The target was protein S100-A7-like 2 from Boreoeutheria, a member of the S100 family of small helical proteins.

Target sequence: MNIPLGEKVMLDIVAMFRQYSGDDGRMDMPGLVNLMKENFPNFLSGCEKSDMDYLSNALEKKDDNKDKKVNYSEFLSLLGDITIDHHKIMHGVAPCSGGSQ

Starting minibinder sequence: DNEFLDAFFGGDPKIEKKVFKVANELLEDYEDDLENFESLSLEEFESFVESAVKDAFEMLKEELPEYSEEDLKKAAKALVDTFMAYVMLKSQQ

A model of the two together, with the target as the first chain:
Amino acid sequence: MNIPLGEKVMLDIVAMFRQYSGDDGRMDMPGLVNLMKENFPNFLSGCEKSDMDYLSNALEKKDDNKDKKVNYSEFLSLLGDITIDHHKIMHGVAPCSGGSQ
Amino acid sequence: DNEFLDAFFGGDPKIEKKVFKVANELLEDYEDDLENFESLSLEEFESFVESAVKDAFEMLKEELPEYSEEDLKKAAKALVDTFMAYVMLKSQQ
Repeated sequence: MNIPLGEKVMLDIVAMFRQYSGDDGRMDMPGLVNLMKENFPNFLSGCEKSDMDYLSNALEKKDDNKDKKVNYSEFLSLLGDITIDHHKIMHGVAPCSGGSQ
Repeated sequence: DNEFLDAFFGGDPKIEKKVFKVANELLEDYEDDLENFESLSLEEFESFVESAVKDAFEMLKEELPEYSEEDLKKAAKALVDTFMAYVMLKSQQ
């Protein structure tokens, strides 16, 4: 079936989230790290050790209930932030800083 | 509140169908910007995000008028974040 692009995009992103989420439908830090390494390796290539600190801080900012996990909408907000930071890298701005965004 | 946004993004077929309609229409409007994501200046990218969220909100409000503006604004942001995630994913290929 030829699925319109907008629908395909939404289905693909939710499928990716579910692949790296736990049984509770939420993603913890190990899940996020694996997702980023396997699907977004270029973002991490220039900030290897600080990438873990960056992701930990980003997850903490979205973790409203303080259980160190994110639901789907928090995950999307996190990826939006990462996309903005990636765009900054493409334009010579260095977004990778330990514990700060 | 993930239960509301889960309904938006796959939990309720009637809502999902309307969200897909908005997603398809929005992507048609912004496809060129998404394809040229890396060539946008920082200011152009910020302007693109702001415009896309505003347009998504208006489209969602038209399709799902029974929801509060607060909920529709959250959904609009989530939809644009989904598109940005897709563009970033494509750039990694």

The site comprised the target's N-terminal region as far as Arg18, the stretch from Asn39 to Phe43, and the largely helical surface from Tyr72 to Val93. Each trial introduced mutations into the binder and compared the result with the baseline, the best design up to that point. All structures and binding outcomes were computed predictions, and none was measured.

## Trial 1: position 24

The first mutation changed asparagine 24 to phenylalanine in the binder's second helix. The asparagine lay against target Pro4 and Gly6 and hydrogen-bonded to the backbone of Gly6 and Glu7. The modelled interaction became much weaker. Phenylalanine only grazed Gly6, and its side chain could not form those hydrogen bonds, which probably anchored this part of the binder.

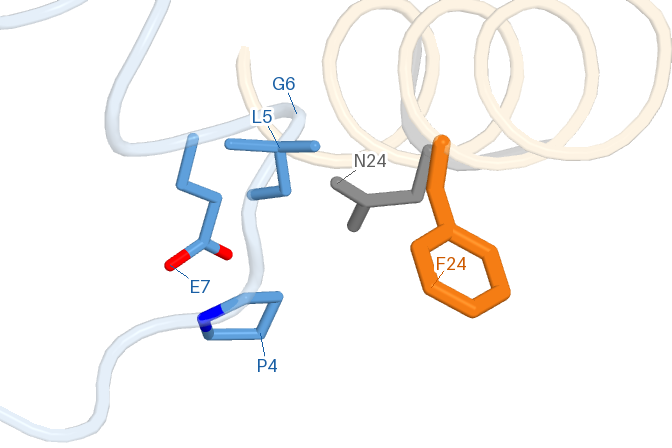
Asparagine 24 to phenylalanine beside target Pro4, Leu5, Gly6 and Glu7, with the old side chain gray, the new one orange and the target blue. Only one of the repeated predictions is pictured each time, with dashes for its possible hydrogen bonds; only those that persist from model to model count as bonds in the text.

## Trial 2: position 23

Next came alanine 23 to asparagine, where the methyl group had rested on target Gly6. This weakened the modelled interaction. Asparagine hydrogen-bonded to the Gly6 backbone and reached target Met10, but binder Asn24, Phe37 and Phe83 each lost a contact. A larger, polar residue may have disturbed the close approach that glycine allows.

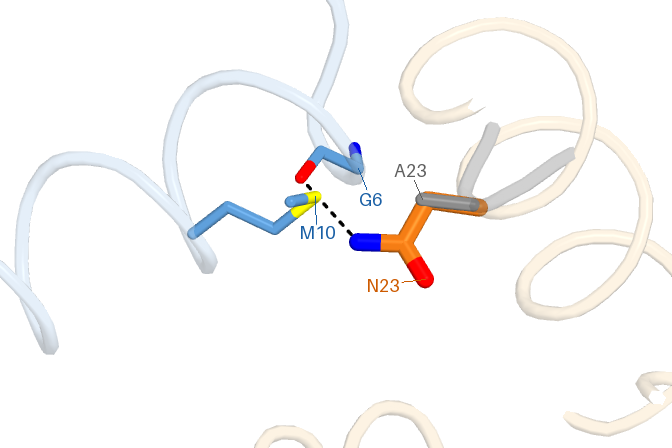
Alanine 23 to asparagine, with target Gly6 and Met10.

## Trial 3: position 79

In the fourth helix, a mutation of leucine 79 to tyrosine replaced a residue touching target Met10. The modelled interaction was essentially unchanged, and the baseline stood. Tyrosine kept that contact while others along the helix came and went, suggesting that either side chain could cover the methionine.

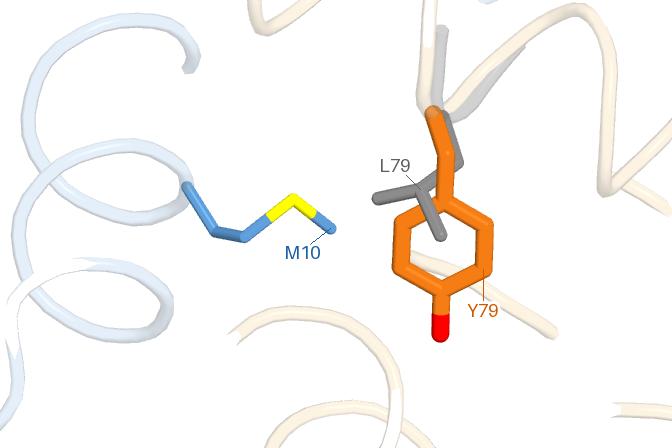
Leucine 79 to tyrosine, with target Met10.

## Trial 4: position 9

The change of phenylalanine 9 to valine removed a first-helix ring that met target Tyr72. It made little difference to the modelled interaction and was not kept. Valine still touched Tyr72, and its backbone hydrogen-bonded to target Arg18. In this pose, a smaller hydrophobic group apparently sufficed.

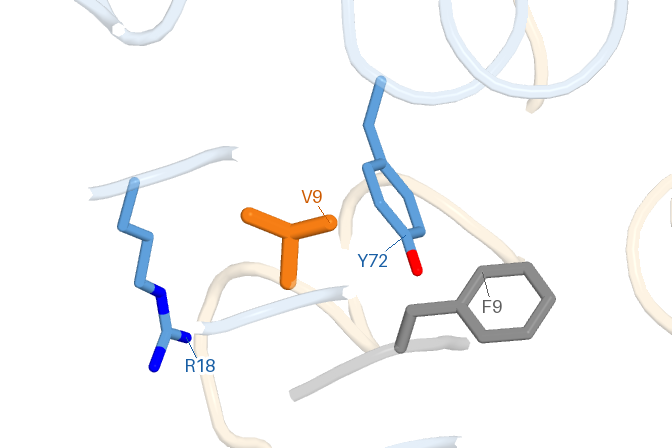
Phenylalanine 9 to valine near target Arg18 and Tyr72, with the old binder superimposed on the new pose.

## Trial 5: positions 37 and 81

This trial combined phenylalanine 37 to threonine with aspartate 81 to leucine. Phe37, in the second helix, contacted target Thr83, His86 and His87, with a backbone hydrogen bond to His87. Asp81, in the fourth, lay against target Leu76.

The modelled interaction held about level, so neither mutation was adopted. Threonine only brushed His87, while leucine retained the Leu76 contact. A new salt bridge from binder Glu3 to target Arg18 may have offset the losses.

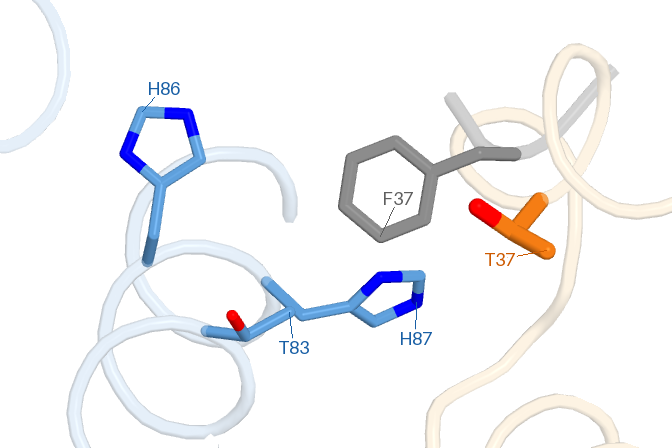
Phenylalanine 37 to threonine, with target Thr83, His86 and His87.

## Trial 6: positions 45, 77 and 84

The mutations were phenylalanine 45 to tyrosine, lysine 77 to leucine and methionine 84 to asparagine. Phe45, in the third helix, touched target Ile84 and His87. In the fourth, Met84 met target Gly80 and Thr83, while Lys77 had no consistent partner.

No clear change in the modelled interaction followed, and the baseline remained. None of the new residues engaged the target consistently, though a hydrogen bond from binder Thr82 to target Tyr72 may have helped compensate.

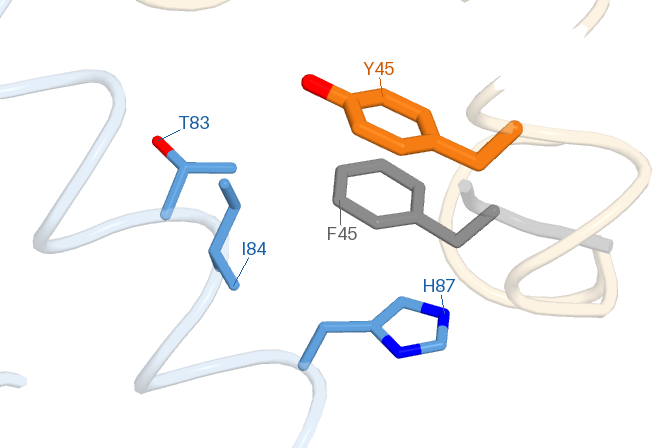
Phenylalanine 45 to tyrosine, with target Thr83, Ile84 and His87.

## Trial 7: positions 5 and 42

Here leucine 5 to valine accompanied leucine 42 to glutamate. Leu5, in the first helix, skimmed target Ser73, and Leu42, in the third, rested against target Lys88 and His91.

The modelled interaction grew stronger, and both mutations entered the baseline. Valine made no lasting contact, whereas glutamate hydrogen-bonded to target His87 and stayed beside Lys88. An acid plausibly suited this patch of lysine and histidines, but the first helix also gained contacts with target Val14 and Arg18, so the credit could not be assigned.

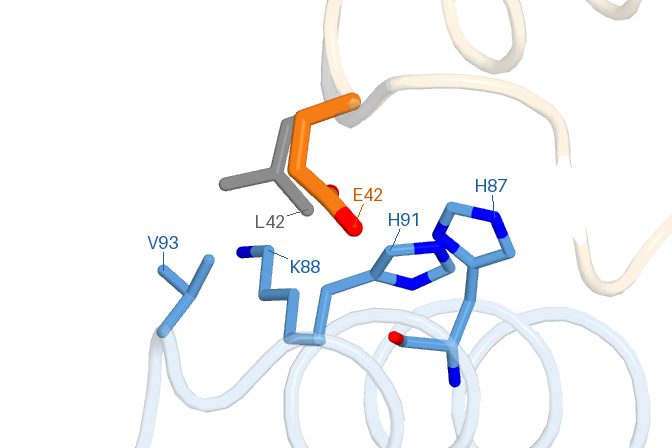
Leucine 42 to glutamate, with target His87, Lys88, His91 and Val93.

## Trial 8: positions 60, 78 and 88

This trial joined leucine 60 to tyrosine, alanine 78 to aspartate and methionine 88 to phenylalanine. Leu60, in the third helix, did not engage the target. In the fourth, Ala78 grazed target Leu76, and Met88 sat among target Phe40, Ile82, Thr83 and His86.

Together they strengthened the modelled interaction, and all were carried forward. Tyr60 remained off the interface. Asp78 lay against Leu76 and hydrogen-bonded to target Ser73, while Phe88 kept methionine's partners and added target Phe43. Better filling of an aromatic pocket and the new hydrogen bond were both plausible causes.

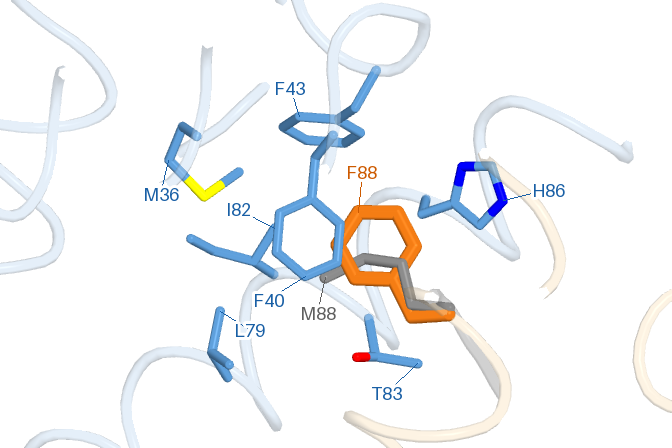
Methionine 88 to phenylalanine, with target Met36, Phe40, Phe43, Leu79, Ile82, Thr83 and His86.

## Trial 9: positions 23, 40 and 86

The next set was alanine 23 to aspartate, leucine 40 to methionine and tyrosine 86 to phenylalanine. Ala23 now touched target Gly6 and Met10. Leu40, in a loop, hydrogen-bonded through its backbone to target His87 and His91, and fourth-helix Tyr86 met target Val9.

A weaker modelled interaction resulted. Each replacement kept its partners, but binder Leu79 and Thr82 lost Met10. A charge beside that hydrophobic residue was a possible cause, consistent with trial 2, though it was not tested alone.

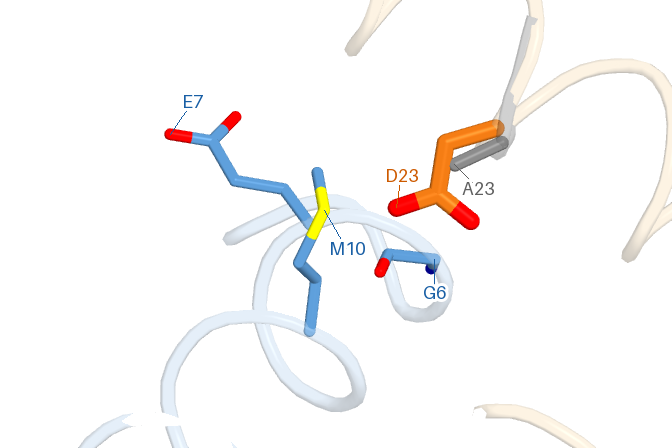
Alanine 23 to aspartate, with target Gly6, Glu7 and Met10.

## Trial 10: position 86

A single mutation, tyrosine 86 to histidine, altered the ring lying against target Val9. The modelled interaction stayed much as it was, as did the baseline. Histidine preserved the contact, so a smaller, more polar ring seemed adequate.

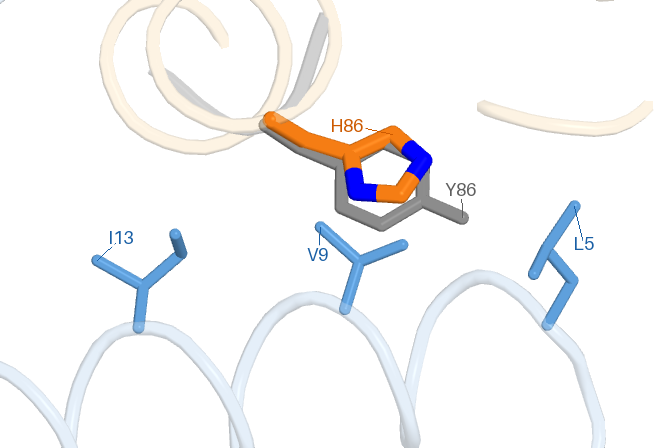
Tyrosine 86 to histidine, with target Leu5, Val9 and Ile13.

## Trial 11: positions 82 and 88

In the fourth helix, threonine 82 to glutamine was paired with phenylalanine 88 to methionine. Thr82 touched target Met10 and Ile13, and Phe88 occupied the pocket of target Phe40, Phe43, Ile82, Thr83 and His86.

The pair left the modelled interaction weaker. Glutamine kept Met10 and gave up Ile13, reaching target Leu76 and hydrogen-bonding to target Tyr72. Methionine retained only Phe40 and Thr83. As in trial 8, the result suggested that the pocket preferred a ring, although glutamine could have contributed.

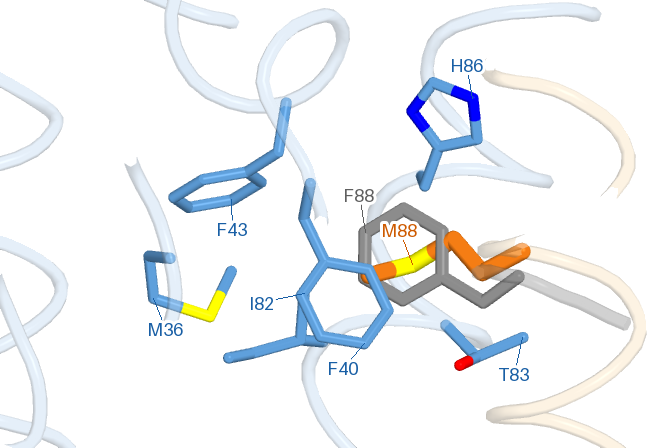
Phenylalanine 88 to methionine, with target Met36, Phe40, Phe43, Ile82, Thr83 and His86.

## Trial 12: positions 42 and 74

This trial made glutamate 42 to alanine and lysine 74 to valine. Glu42 hydrogen-bonded to target His87, and fourth-helix Lys74 lightly touched target Ser73.

The modelled interaction was about as strong as before, and the baseline was retained. Alanine merely brushed His87, and valine did the same at Ser73. The glutamate's hydrogen bond thus appeared dispensable, a reason not to credit it with the gain in trial 7.

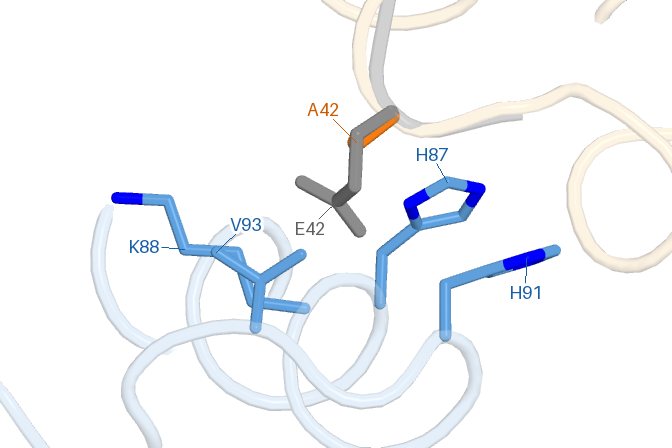
Glutamate 42 to alanine, with target His87, Lys88, His91 and Val93.

## Trial 13: position 38

Late in the second helix came glutamate 38 to serine. The glutamate touched target Met90, and its backbone hydrogen-bonded to target His91. The modelled interaction hardly moved, and the mutation was set aside. Serine maintained both contacts, as might be expected where the hydrogen bond came from the main chain.

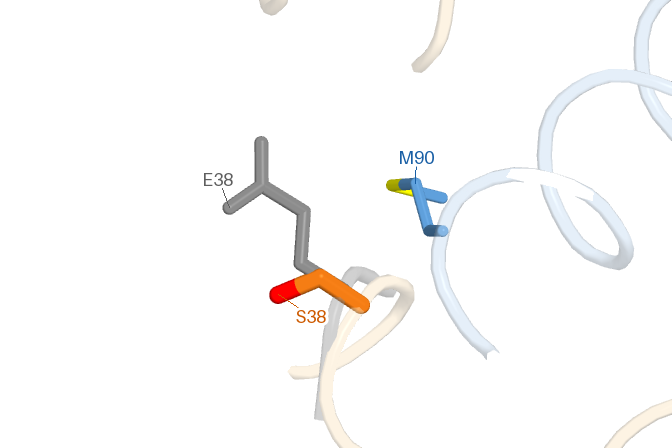
Glutamate 38 to serine, with target Met90.

## Trial 14: position 37

The mutation phenylalanine 37 to methionine replaced a ring that now met target Thr83, His86, His87 and Met90, with a backbone hydrogen bond to His87. The modelled interaction became stronger, giving a new baseline.

Methionine kept only the hydrogen bond, so its own contacts did not explain the gain. Elsewhere, binder Leu27 and Glu35 reached target Ile3, and binder Glu42 reached target Val93, while Asn24 and Leu27 shed some contacts. A flexible side chain may have let the binder settle differently, though the shorter threonine had brought no gain in trial 5's combination.

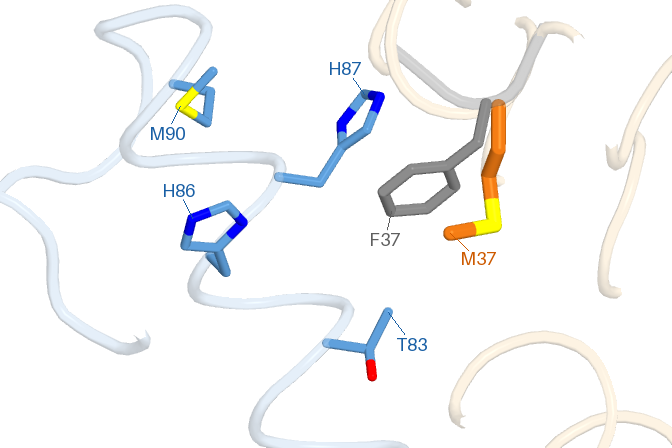
Phenylalanine 37 to methionine, with target Thr83, His86, His87 and Met90.

## Trial 15: position 9

The next mutation was phenylalanine 9 to leucine. By now the ring touched target Val14, Phe17, Arg18 and Tyr72, with a backbone hydrogen bond to Arg18. The modelled interaction weakened. Leucine kept Val14, Tyr72 and the hydrogen bond, but no longer lay against Phe17 or Arg18. Valine had probably been tolerated in trial 4 because the ring had not yet occupied this wider patch.

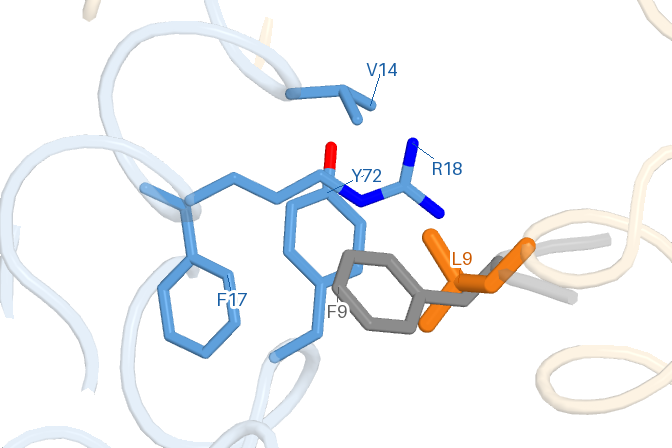
Phenylalanine 9 to leucine, with target Val14, Phe17, Arg18 and Tyr72.

## Trial 16: positions 42 and 92

Here glutamate 42 to threonine came with glutamine 92 to tyrosine. Glu42 hydrogen-bonded to target His87 and touched target Lys88 and Val93. Gln92, ending the fourth helix, lay along target Phe40, Pro41 and Asn42 and hydrogen-bonded to the Asn42 backbone.

The modelled interaction was weaker than the baseline's. Threonine only skimmed His87, tyrosine found no stable partner, and binder Phe88 lost target Phe40 and Ile82. Since alanine had been tolerated at position 42, losing the glutamine seemed the likelier cause.

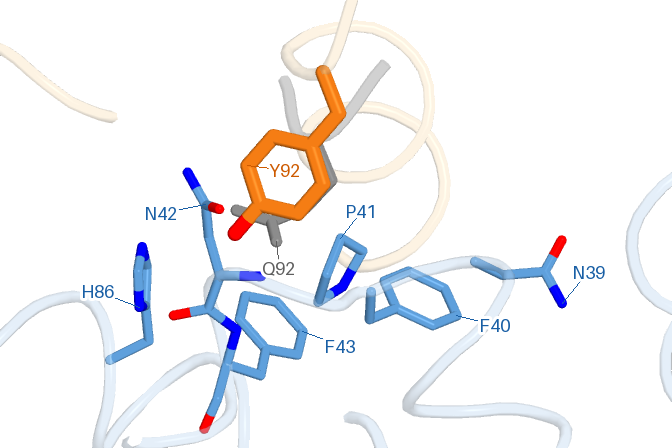
Glutamine 92 to tyrosine, with target Asn39, Phe40, Pro41, Asn42, Phe43 and His86.

## Trial 17: positions 83 and 92

This trial combined phenylalanine 83 to tryptophan with glutamine 92 to histidine. Phe83, in the fourth helix, rested on target Gly6 and Val9, while Gln92 held the target's Phe40 to Asn42 loop.

The modelled interaction weakened sharply. Tryptophan kept only Val9, and histidine touched Asn42 without the hydrogen bond. Binder Ala23 and Leu27 also lost contacts near the target's N terminus. Crowding by tryptophan and a looser hold on the loop may both have contributed.

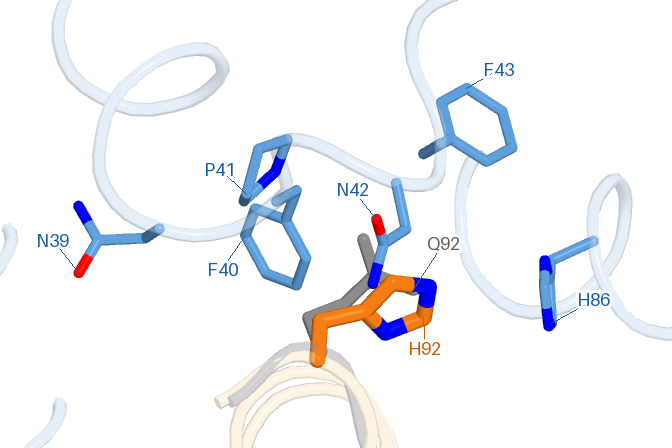
Glutamine 92 to histidine, with target Asn39, Phe40, Pro41, Asn42, Phe43 and His86.

## The final design and the target's preferences

The best design was that of trial 14, carrying Val5, Met37, Glu42, Tyr60, Asp78 and Phe88. Its modelled interaction was much stronger than the starting design's, and its interface was predicted with confidence.

Final sequence: DNEFVDAFFGGDPKIEKKVFKVANELLEDYEDDLENMESLSEEEFESFVESAVKDAFEMYKEELPEYSEEDLKKAAKDLVDTFMAYVFLKSQQ

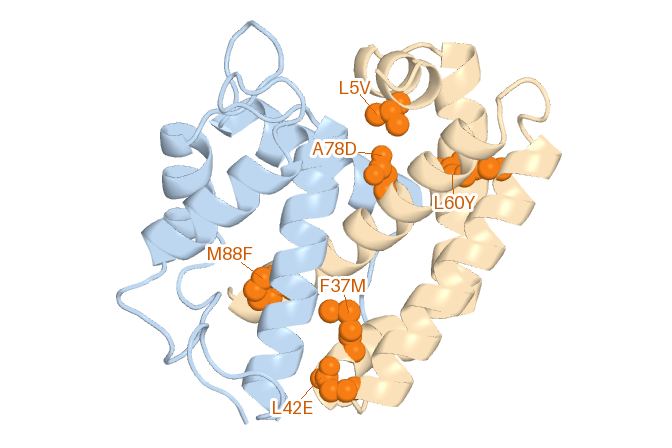
The final complex, with the target pale blue, the binder pale orange and side chains that differ from the start shown as orange spheres.

The predictions favored a close fit against the target's first helix. This meant a small alanine at binder position 23 over target Gly6 and Met10, and asparagine at 24 to hydrogen-bond to the target's backbone. Binder Phe20, Leu79, Thr82 and Phe83 added cover around target Val9 and Met10.

Aromatic rings were favored at binder position 9, once it reached target Phe17 and Arg18, and probably at 88, in the pocket lined by target Phe40 and Phe43. Glutamine appeared to suit 92, where it bonded to the target's Asn42 backbone. Near target His87, methionine was preferred at 37, and the binder's main chain supplied hydrogen bonds. Binder Asp78 and Glu42 offered polar contacts with target Ser73 and His87, though neither was shown to be necessary. Positions 38, 79 and 86 tolerated some variation.

The predictions argued against a ring at binder position 24, larger polar residues at 23 and leucine at 9 in the final pose. Less certainly, because they came in combinations, they also disfavored rings at 92, tryptophan at 83 and glutamine at 82.